# Fitting a nanobody to the helices of a DUF6922 protein

The surface this nanobody covers is largely helical, a patch of aromatic and aliphatic side chains with charged residues close by. It belongs to a DUF6922 domain-containing protein from Planctomycetota.

Target sequence: MDSTLPESWRVFFWDYDFASLRQEANRECVIGRMLSHGTWDAIAWTRNTYGDAAIREWILRHEGRCLTSEQLRFWELVLDLPSDAVDAWIAVPERKIWEGTGSA

Starting nanobody: QVQLVESGGGSAQPGGSLRLSCAVSGSLSNVLAGGWFRQAPGKQRELVARIFTIFGFTNYADSVKGRFTISRDNGWNTVYLQSNSLKPEDSAVYYCNVIELDDGYTKRYDYWGQGTQVTVSS

Co-folded model of the target and the binder:
Amino acid sequence: MDSTLPESWRVFFWDYDFASLRQEANRECVIGRMLSHGTWDAIAWTRNTYGDAAIREWILRHEGRCLTSEQLRFWELVLDLPSDAVDAWIAVPERKIWEGTGSA
Amino acid sequence: QVQLVESGGGSAQPGGSLRLSCAVSGSLSNVLAGGWFRQAPGKQRELVARIFTIFGFTNYADSVKGRFTISRDNGWNTVYLQSNSLKPEDSAVYYCNVIELDDGYTKRYDYWGQGTQVTVSS
């Protein structure tokens, strides 16, 4: 049986039909939104719900996209991400635009 | 400049305790984490414990979980390792580490102490 998301997380999913989200069926987008926009309490819930291995795989598959450099440095240490990969992801020129420092 | 100086090492009996301290001097502005590592002769340096600024998140090596406790003061002036129920396998040089990020989080600065010896009788 696939659980709905706790109501306290609705604020992070403003662009989805939140009531329709399910923890397992939508795990890809749930992990991504919680990691990119969640408070530290939401991060703790995400780790407890999916486990660190799933979060590590998610970050690696997405090549650090949608995460800030600070978030990547945190996860690098917590999840033992390959340091060369994290350095490369942080060096991508478009990242400054994503983090709100670009000209767009 | 930033310097880390470990203290509190020495000899202990099996089942004993030691409290390691790492005095951090100098100015740090954006600390991500502090930690303790150890290296026994003939082995690679290994993480023992780490504590993060954010929410005080901690990580422990499985071999010390439940026996060791990492802590720090609010200003990152000192990082501690309370090492209880010591075993001969815990004998190693223990190193303090602090990780600082630049303002843009694009660079990582690792600071290391010179190490303090912990010896647990066999």

Residues are numbered sequentially along each chain, without an antibody numbering scheme. Every structure and binding outcome here is a computed prediction, and none has been measured.

At the start, the binder's CDR2 loop lays F52, F55 and F57 across the target's W40, F74, L77 and V78. From CDR1, L32 rests against the target's R73 and L77, while CDR3 reaches target residues including S69, E70 and R73. Each candidate makes one change to the best design so far, which we call the reference.

## CDR1 and CDR2 around the target's F74 and L77

Carrying A33->Y in CDR1, the binder is predicted to form a far weaker interaction with the target than the reference does. The alanine only grazes the target's L77, and with tyrosine the binder cannot be placed reliably. There may simply be too little room for a ring, and A33 stays.

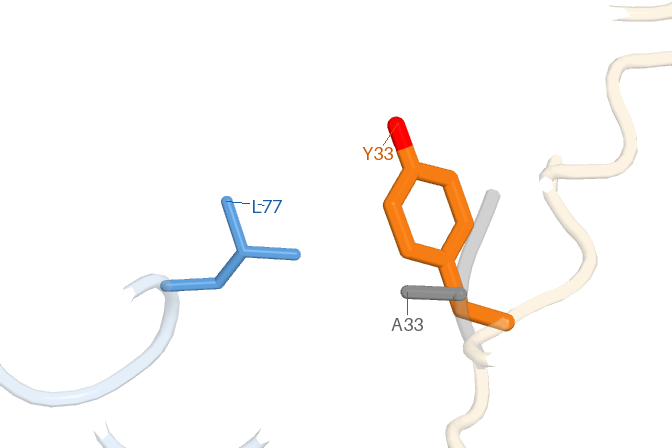
A33->Y beside the target's L77, with the old side chain in gray, the new one in orange and the target residue in blue. Here and below, any dashes link polar atoms that lie close in one sampled model; the description keeps to bonds found in a majority of the models.

Against the reference, F52->Y in CDR2 is predicted to leave binding about the same. Either ring lies against the target's F74, L77 and V78, and the binder's F57 picks up a contact with the target's R47. The added hydroxyl seems to be tolerated without offering this greasy patch anything, so the reference keeps F52.

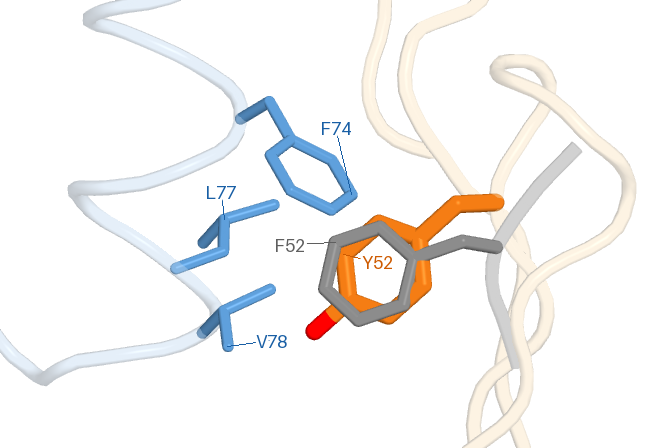
F52->Y with the target's F74, L77 and V78.

When you put I54->L into CDR2, predicted affinity for the target rises. Isoleucine has no consistent contact there, whereas leucine reaches the target's F74. Moving the side chain's branch one carbon outward may help it meet the ring. Although the binder's T106 loses its backbone hydrogen bond to the target's R73, this candidate becomes the reference.

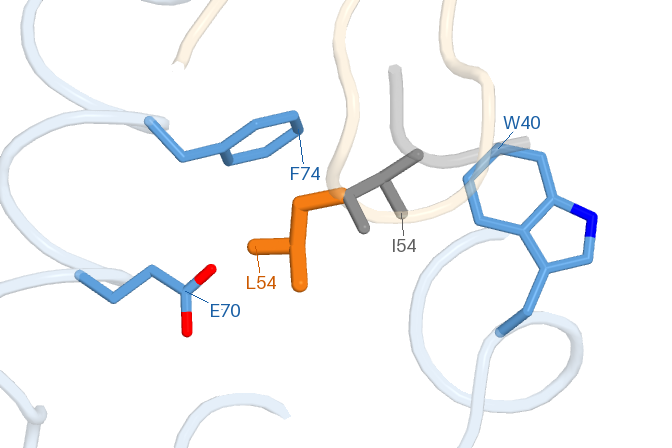
I54->L with the target's W40, E70 and F74.

The L32->F variant is predicted to bind about as well as the reference. Phenylalanine keeps leucine's contacts with the target's R73 and L77 and adds F74. Among other shifts, the binder's Y105 gains a hydrogen bond to the target's E70, while binder F55 leaves target I43. Gains and losses may cancel, and L32 stays.

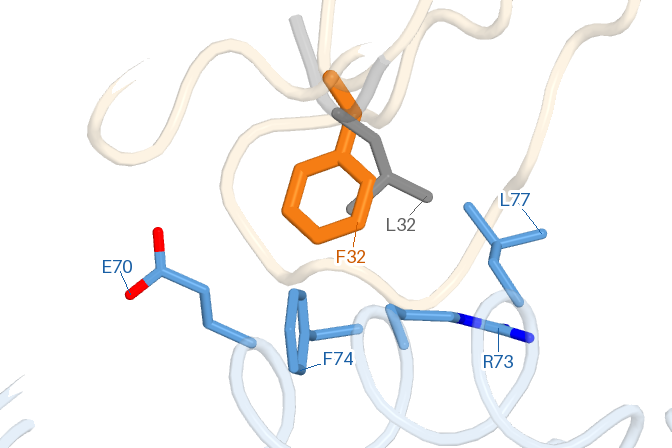
L32->F among the target's E70, R73, F74 and L77.

The computed effect of L32->I on binding is unfavorable. Isoleucine still touches the target's R73 but lets go of L77, which the binder's I99 now contacts. Binder F55 also loses target I43. Since the two isomers are the same size, shape is the likely cause, and the change is dropped.

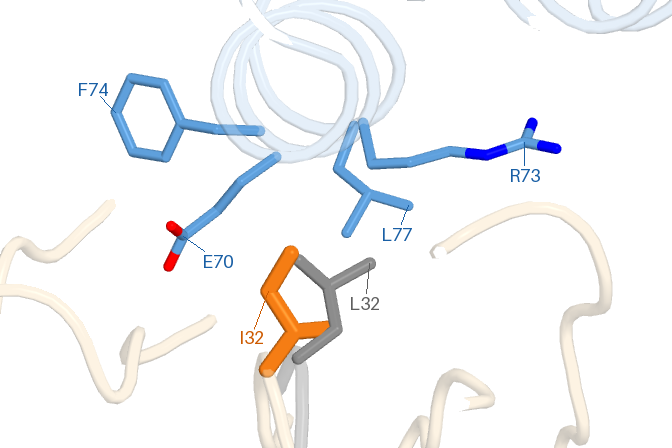
L32->I among the target's E70, R73, F74 and L77.

With L54->W, the binder's modelled interaction with the target is weaker than that of the reference. Leucine sits against the target's F74, but the tryptophan candidate has no dependable binding geometry. Its double ring is plausibly too bulky for this spot, and L54 remains.

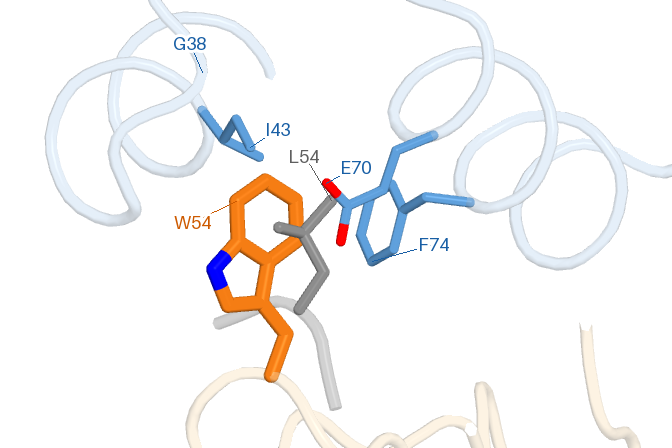
L54->W with the target's G38, I43, E70 and F74.

Compared with the reference, L32->V is predicted to make a poorer binder. Its placement is too uncertain to say what becomes of leucine's contacts with the target's R73 and L77. Valine and isoleucine both branch right next to the backbone, a shape that this position appears to dislike. Leucine is kept.

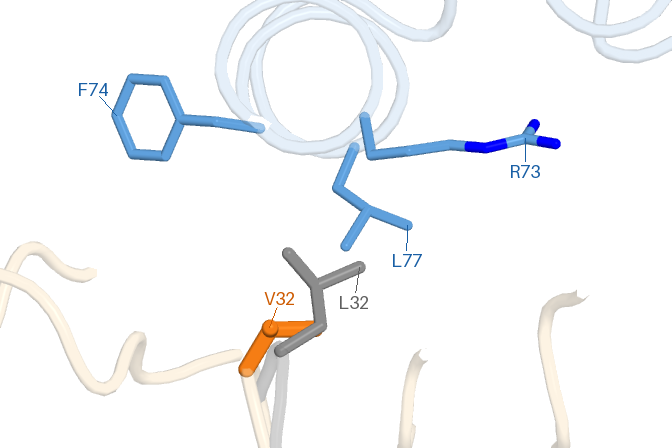
L32->V beside the target's R73, F74 and L77.

## The middle of CDR3 and the turn of CDR2

Put G104->F into CDR3, and predicted affinity holds. Glycine just brushes the target's I90 and K96, while phenylalanine settles against S103, near the end of the target chain. A small polar residue on a possibly mobile tail probably gives a ring little to bury itself against. The reference keeps glycine.

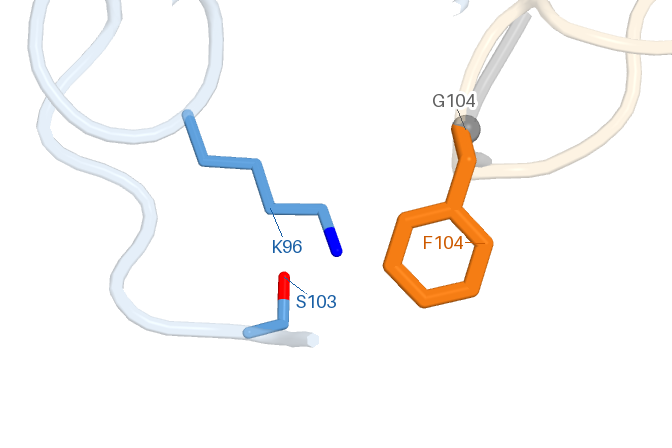
G104->F with the target's K96 and S103.

The Y105->Q variant is expected to bind the target worse. In the reference, tyrosine lies along the target's S69 and E70 and makes a backbone hydrogen bond to its R73. Glutamine yields no trustworthy arrangement of the complex, which suggests that polarity alone cannot replace the ring. The change is set aside.

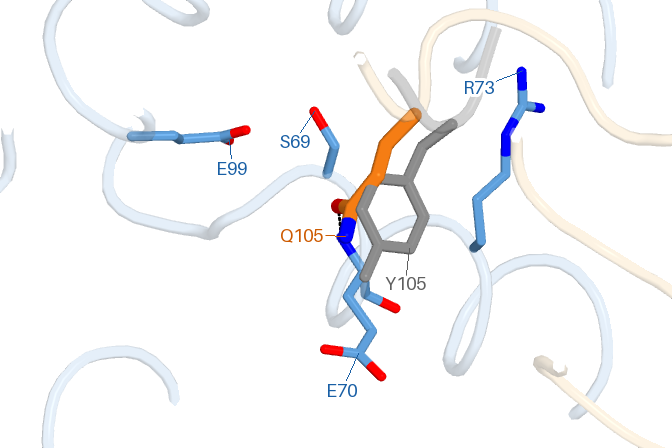
Y105->Q with the target's S69, E70, R73 and E99.

For Y105->L, the predicted effect on binding is strongly unfavorable. Again the binder's position is uncertain, leaving no contacts to compare with tyrosine's hold on the target's S69, E70 and R73. A branched, purely greasy side chain may be a poor match for this polar stretch, and Y105 stays.

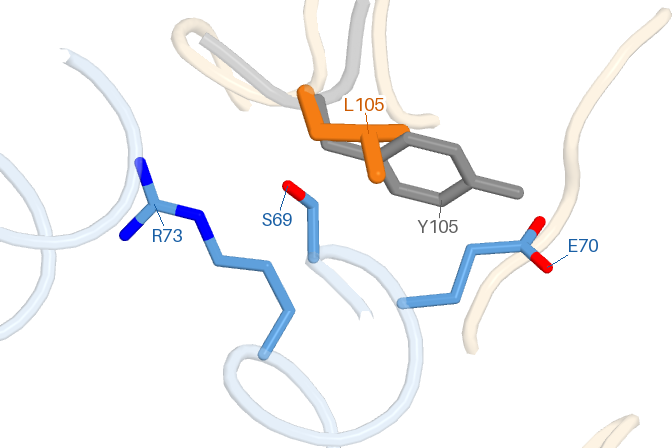
Y105->L beside the target's S69, E70 and R73.

Carrying F55->I in CDR2, the binder is predicted to hold the target more weakly than the reference does. Phenylalanine leans on the target's W40 and I43, whereas isoleucine makes no lasting contact, probably because it is too short. Gains elsewhere, including binder L54 on target W40, do not make up the difference, so F55 is retained.

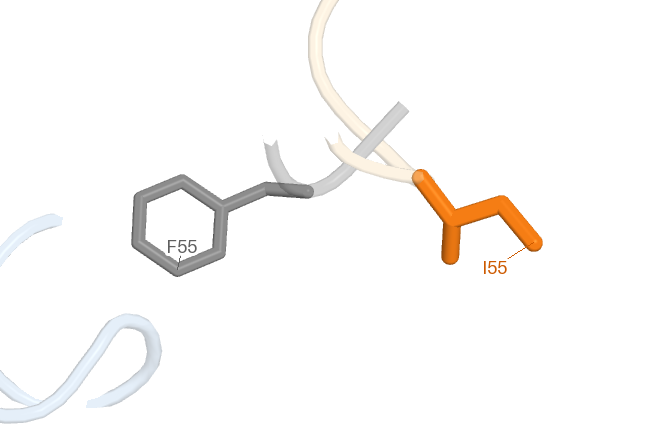
F55->I, with the old binder laid onto the new pose and no target residue near enough to draw.

Against the reference, Y105->S is predicted to weaken binding. Serine keeps the contacts with the target's S69 and E70 and the backbone hydrogen bond to its R73. Elsewhere, binder R108 gains a salt bridge with target E76, and binder F55 loses target I43. Serine presumably covers much less surface than tyrosine, even with the same partners. The reference is unchanged.

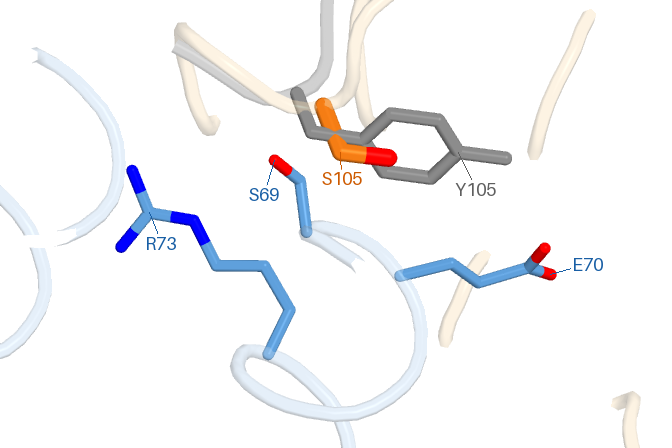
Y105->S beside the target's S69, E70 and R73.

When you put F55->M into the binder, modelled affinity falls. Where phenylalanine meets the target's W40 and I43, methionine leaves the complex without a well-defined arrangement. Methionine and isoleucine are both hydrophobic, so the flat, rigid ring seems to be what matters here. F55 stays.

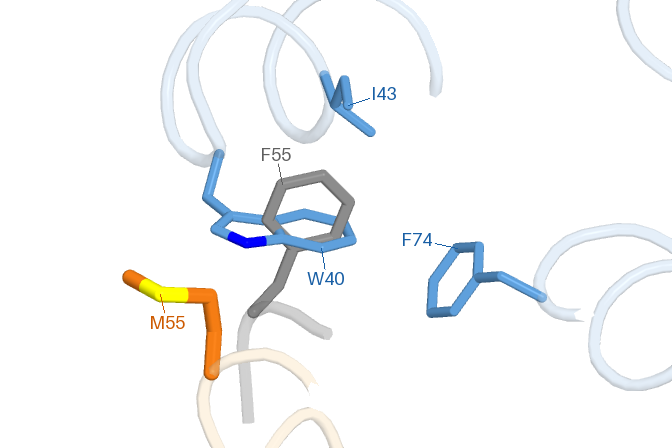
F55->M with the target's W40, I43 and F74.

## Along the target's L77, R73 and R47

The R50->I variant, altered in CDR2, is predicted to bind worse. Arginine touches the target's L77, and isoleucine has no regular contact with the target. A hydrophobic residue might look like the natural partner for a leucine, but arginine's length probably lets it span a gap that isoleucine cannot. R50 is kept.

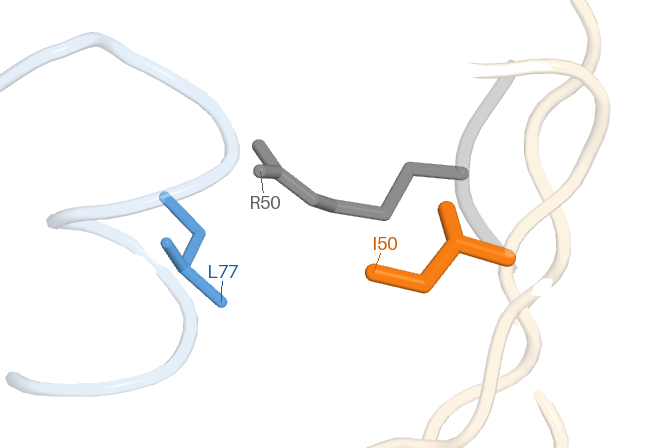
R50->I with the target's L77.

The computed effect of L101->F in CDR3 is strongly favorable. Both side chains rest on the target's R73, but now the binder's Y105 also lies against that arginine, and binder L54 reaches target Q71. An aromatic face can attract arginine's flat, positively charged end in a way leucine cannot, which may explain the gain. This candidate, with L54 and F101, becomes the reference.

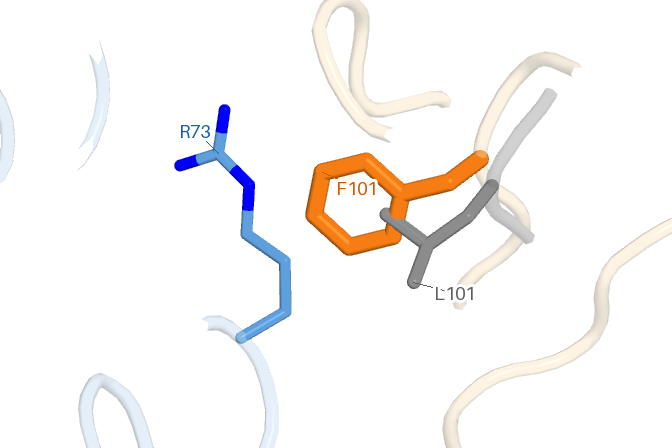
L101->F beside the target's R73.

Carrying F57->Y in CDR2, the binder forms a stronger predicted interaction than the reference does. Phenylalanine touches the target's R47 and F74. Tyrosine keeps F74, adds the target's W40 and V78, and makes a hydrogen bond to R47. Unlike the hydroxyl tried at binder position 52, this one finds a polar partner, a likely source of the benefit. Y57 joins the reference.

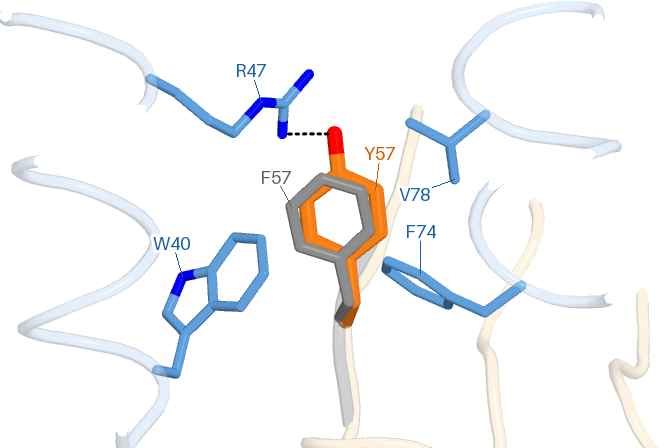
F57->Y among the target's W40, R47, F74 and V78.

## The binder's leucines beside the target's F74

Against this reference, L32->F is predicted to make a poorer binder. Leucine now touches the target's R73 and F74, and phenylalanine adds L77. Despite some gains in CDR3, the binder's L54, F55 and Y57 lose the target's Q71, I43 and V78, respectively. A change that was neutral earlier may now cost something because there is more CDR2 packing to disturb. L32 stays.

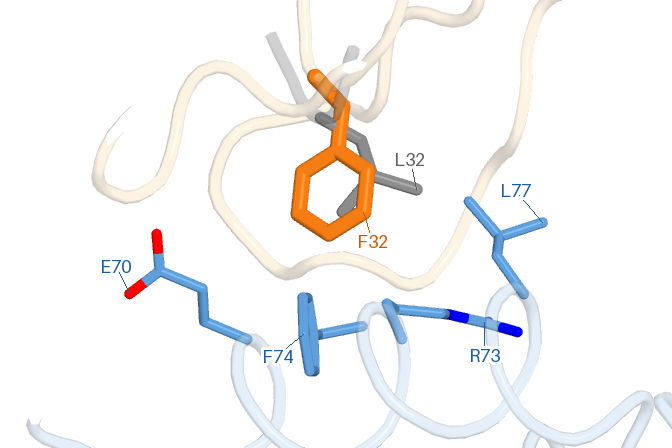
L32->F with the target's E70, R73, F74 and L77.

When you put L54->S into the binder, expected affinity falls. Leucine contacts the target's Q71 and F74, while serine touches its W40 instead, and binder F55 slips off target I43. A small polar side chain probably leaves the F74 ring less well covered, and the change is dropped.

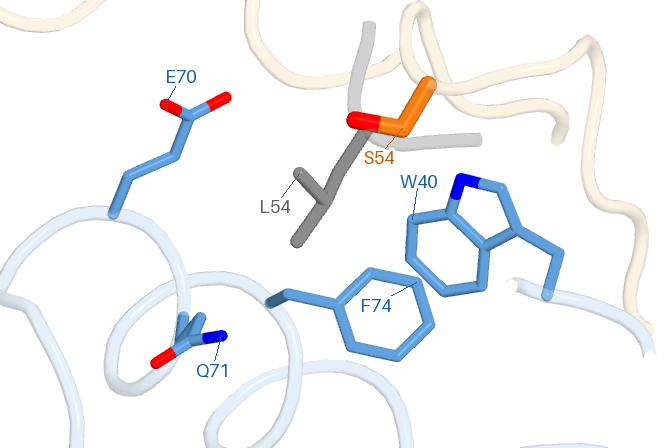
L54->S with the target's W40, E70, Q71 and F74.

## The interface as a whole

The best design overall carries I54->L, L101->F and F57->Y. It is predicted to bind far better than the starting nanobody, and its interface is modelled with confidence.

Final nanobody: QVQLVESGGGSAQPGGSLRLSCAVSGSLSNVLAGGWFRQAPGKQRELVARIFTLFGYTNYADSVKGRFTISRDNGWNTVYLQSNSLKPEDSAVYYCNVIEFDDGYTKRYDYWGQGTQVTVSS

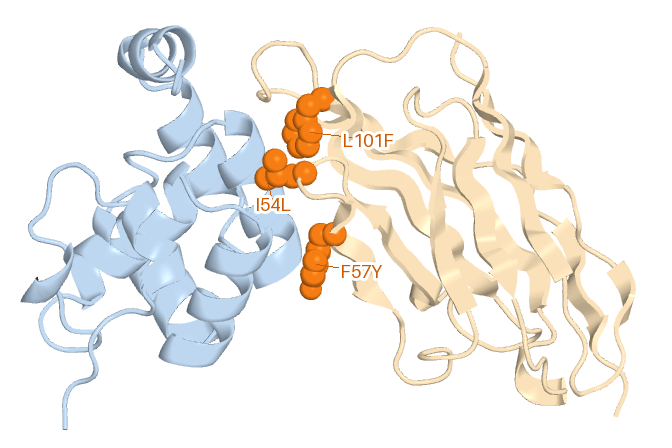
The whole final complex, with the target in pale blue, the binder in pale orange and the side chains that differ from the start as orange spheres.

The predictions favor a binder that covers the target's hydrophobic patch with CDR2. That means a ring at position 52, phenylalanine or tyrosine, over the target's F74, L77 and V78, leucine at 54 against its Q71 and F74, and phenylalanine at 55 on its W40 and I43. Tyrosine at 57 covers part of the same patch while hydrogen bonding to the target's R47, and the binder's long R50 reaches target L77.

Around the target's R73, they favor aromatic side chains from CDR3: phenylalanine at 101, the largest predicted gain, and tyrosine at 105, which also covers the target's S69 and E70. In CDR1, leucine at 32 spans the target's R73 and F74, with a small alanine beside it at 33.

They argue against large rings at binder positions 33 and 54, serine at 54, and side chains that branch next to the backbone at 32, 50 or 54. They also discourage giving up the rings at 55 and 105, or adding one at 32 once F101 and Y57 are in place. Hydrophobicity alone appears not to be enough for this target: each side chain needs the length and shape to meet its partner without displacing its neighbors.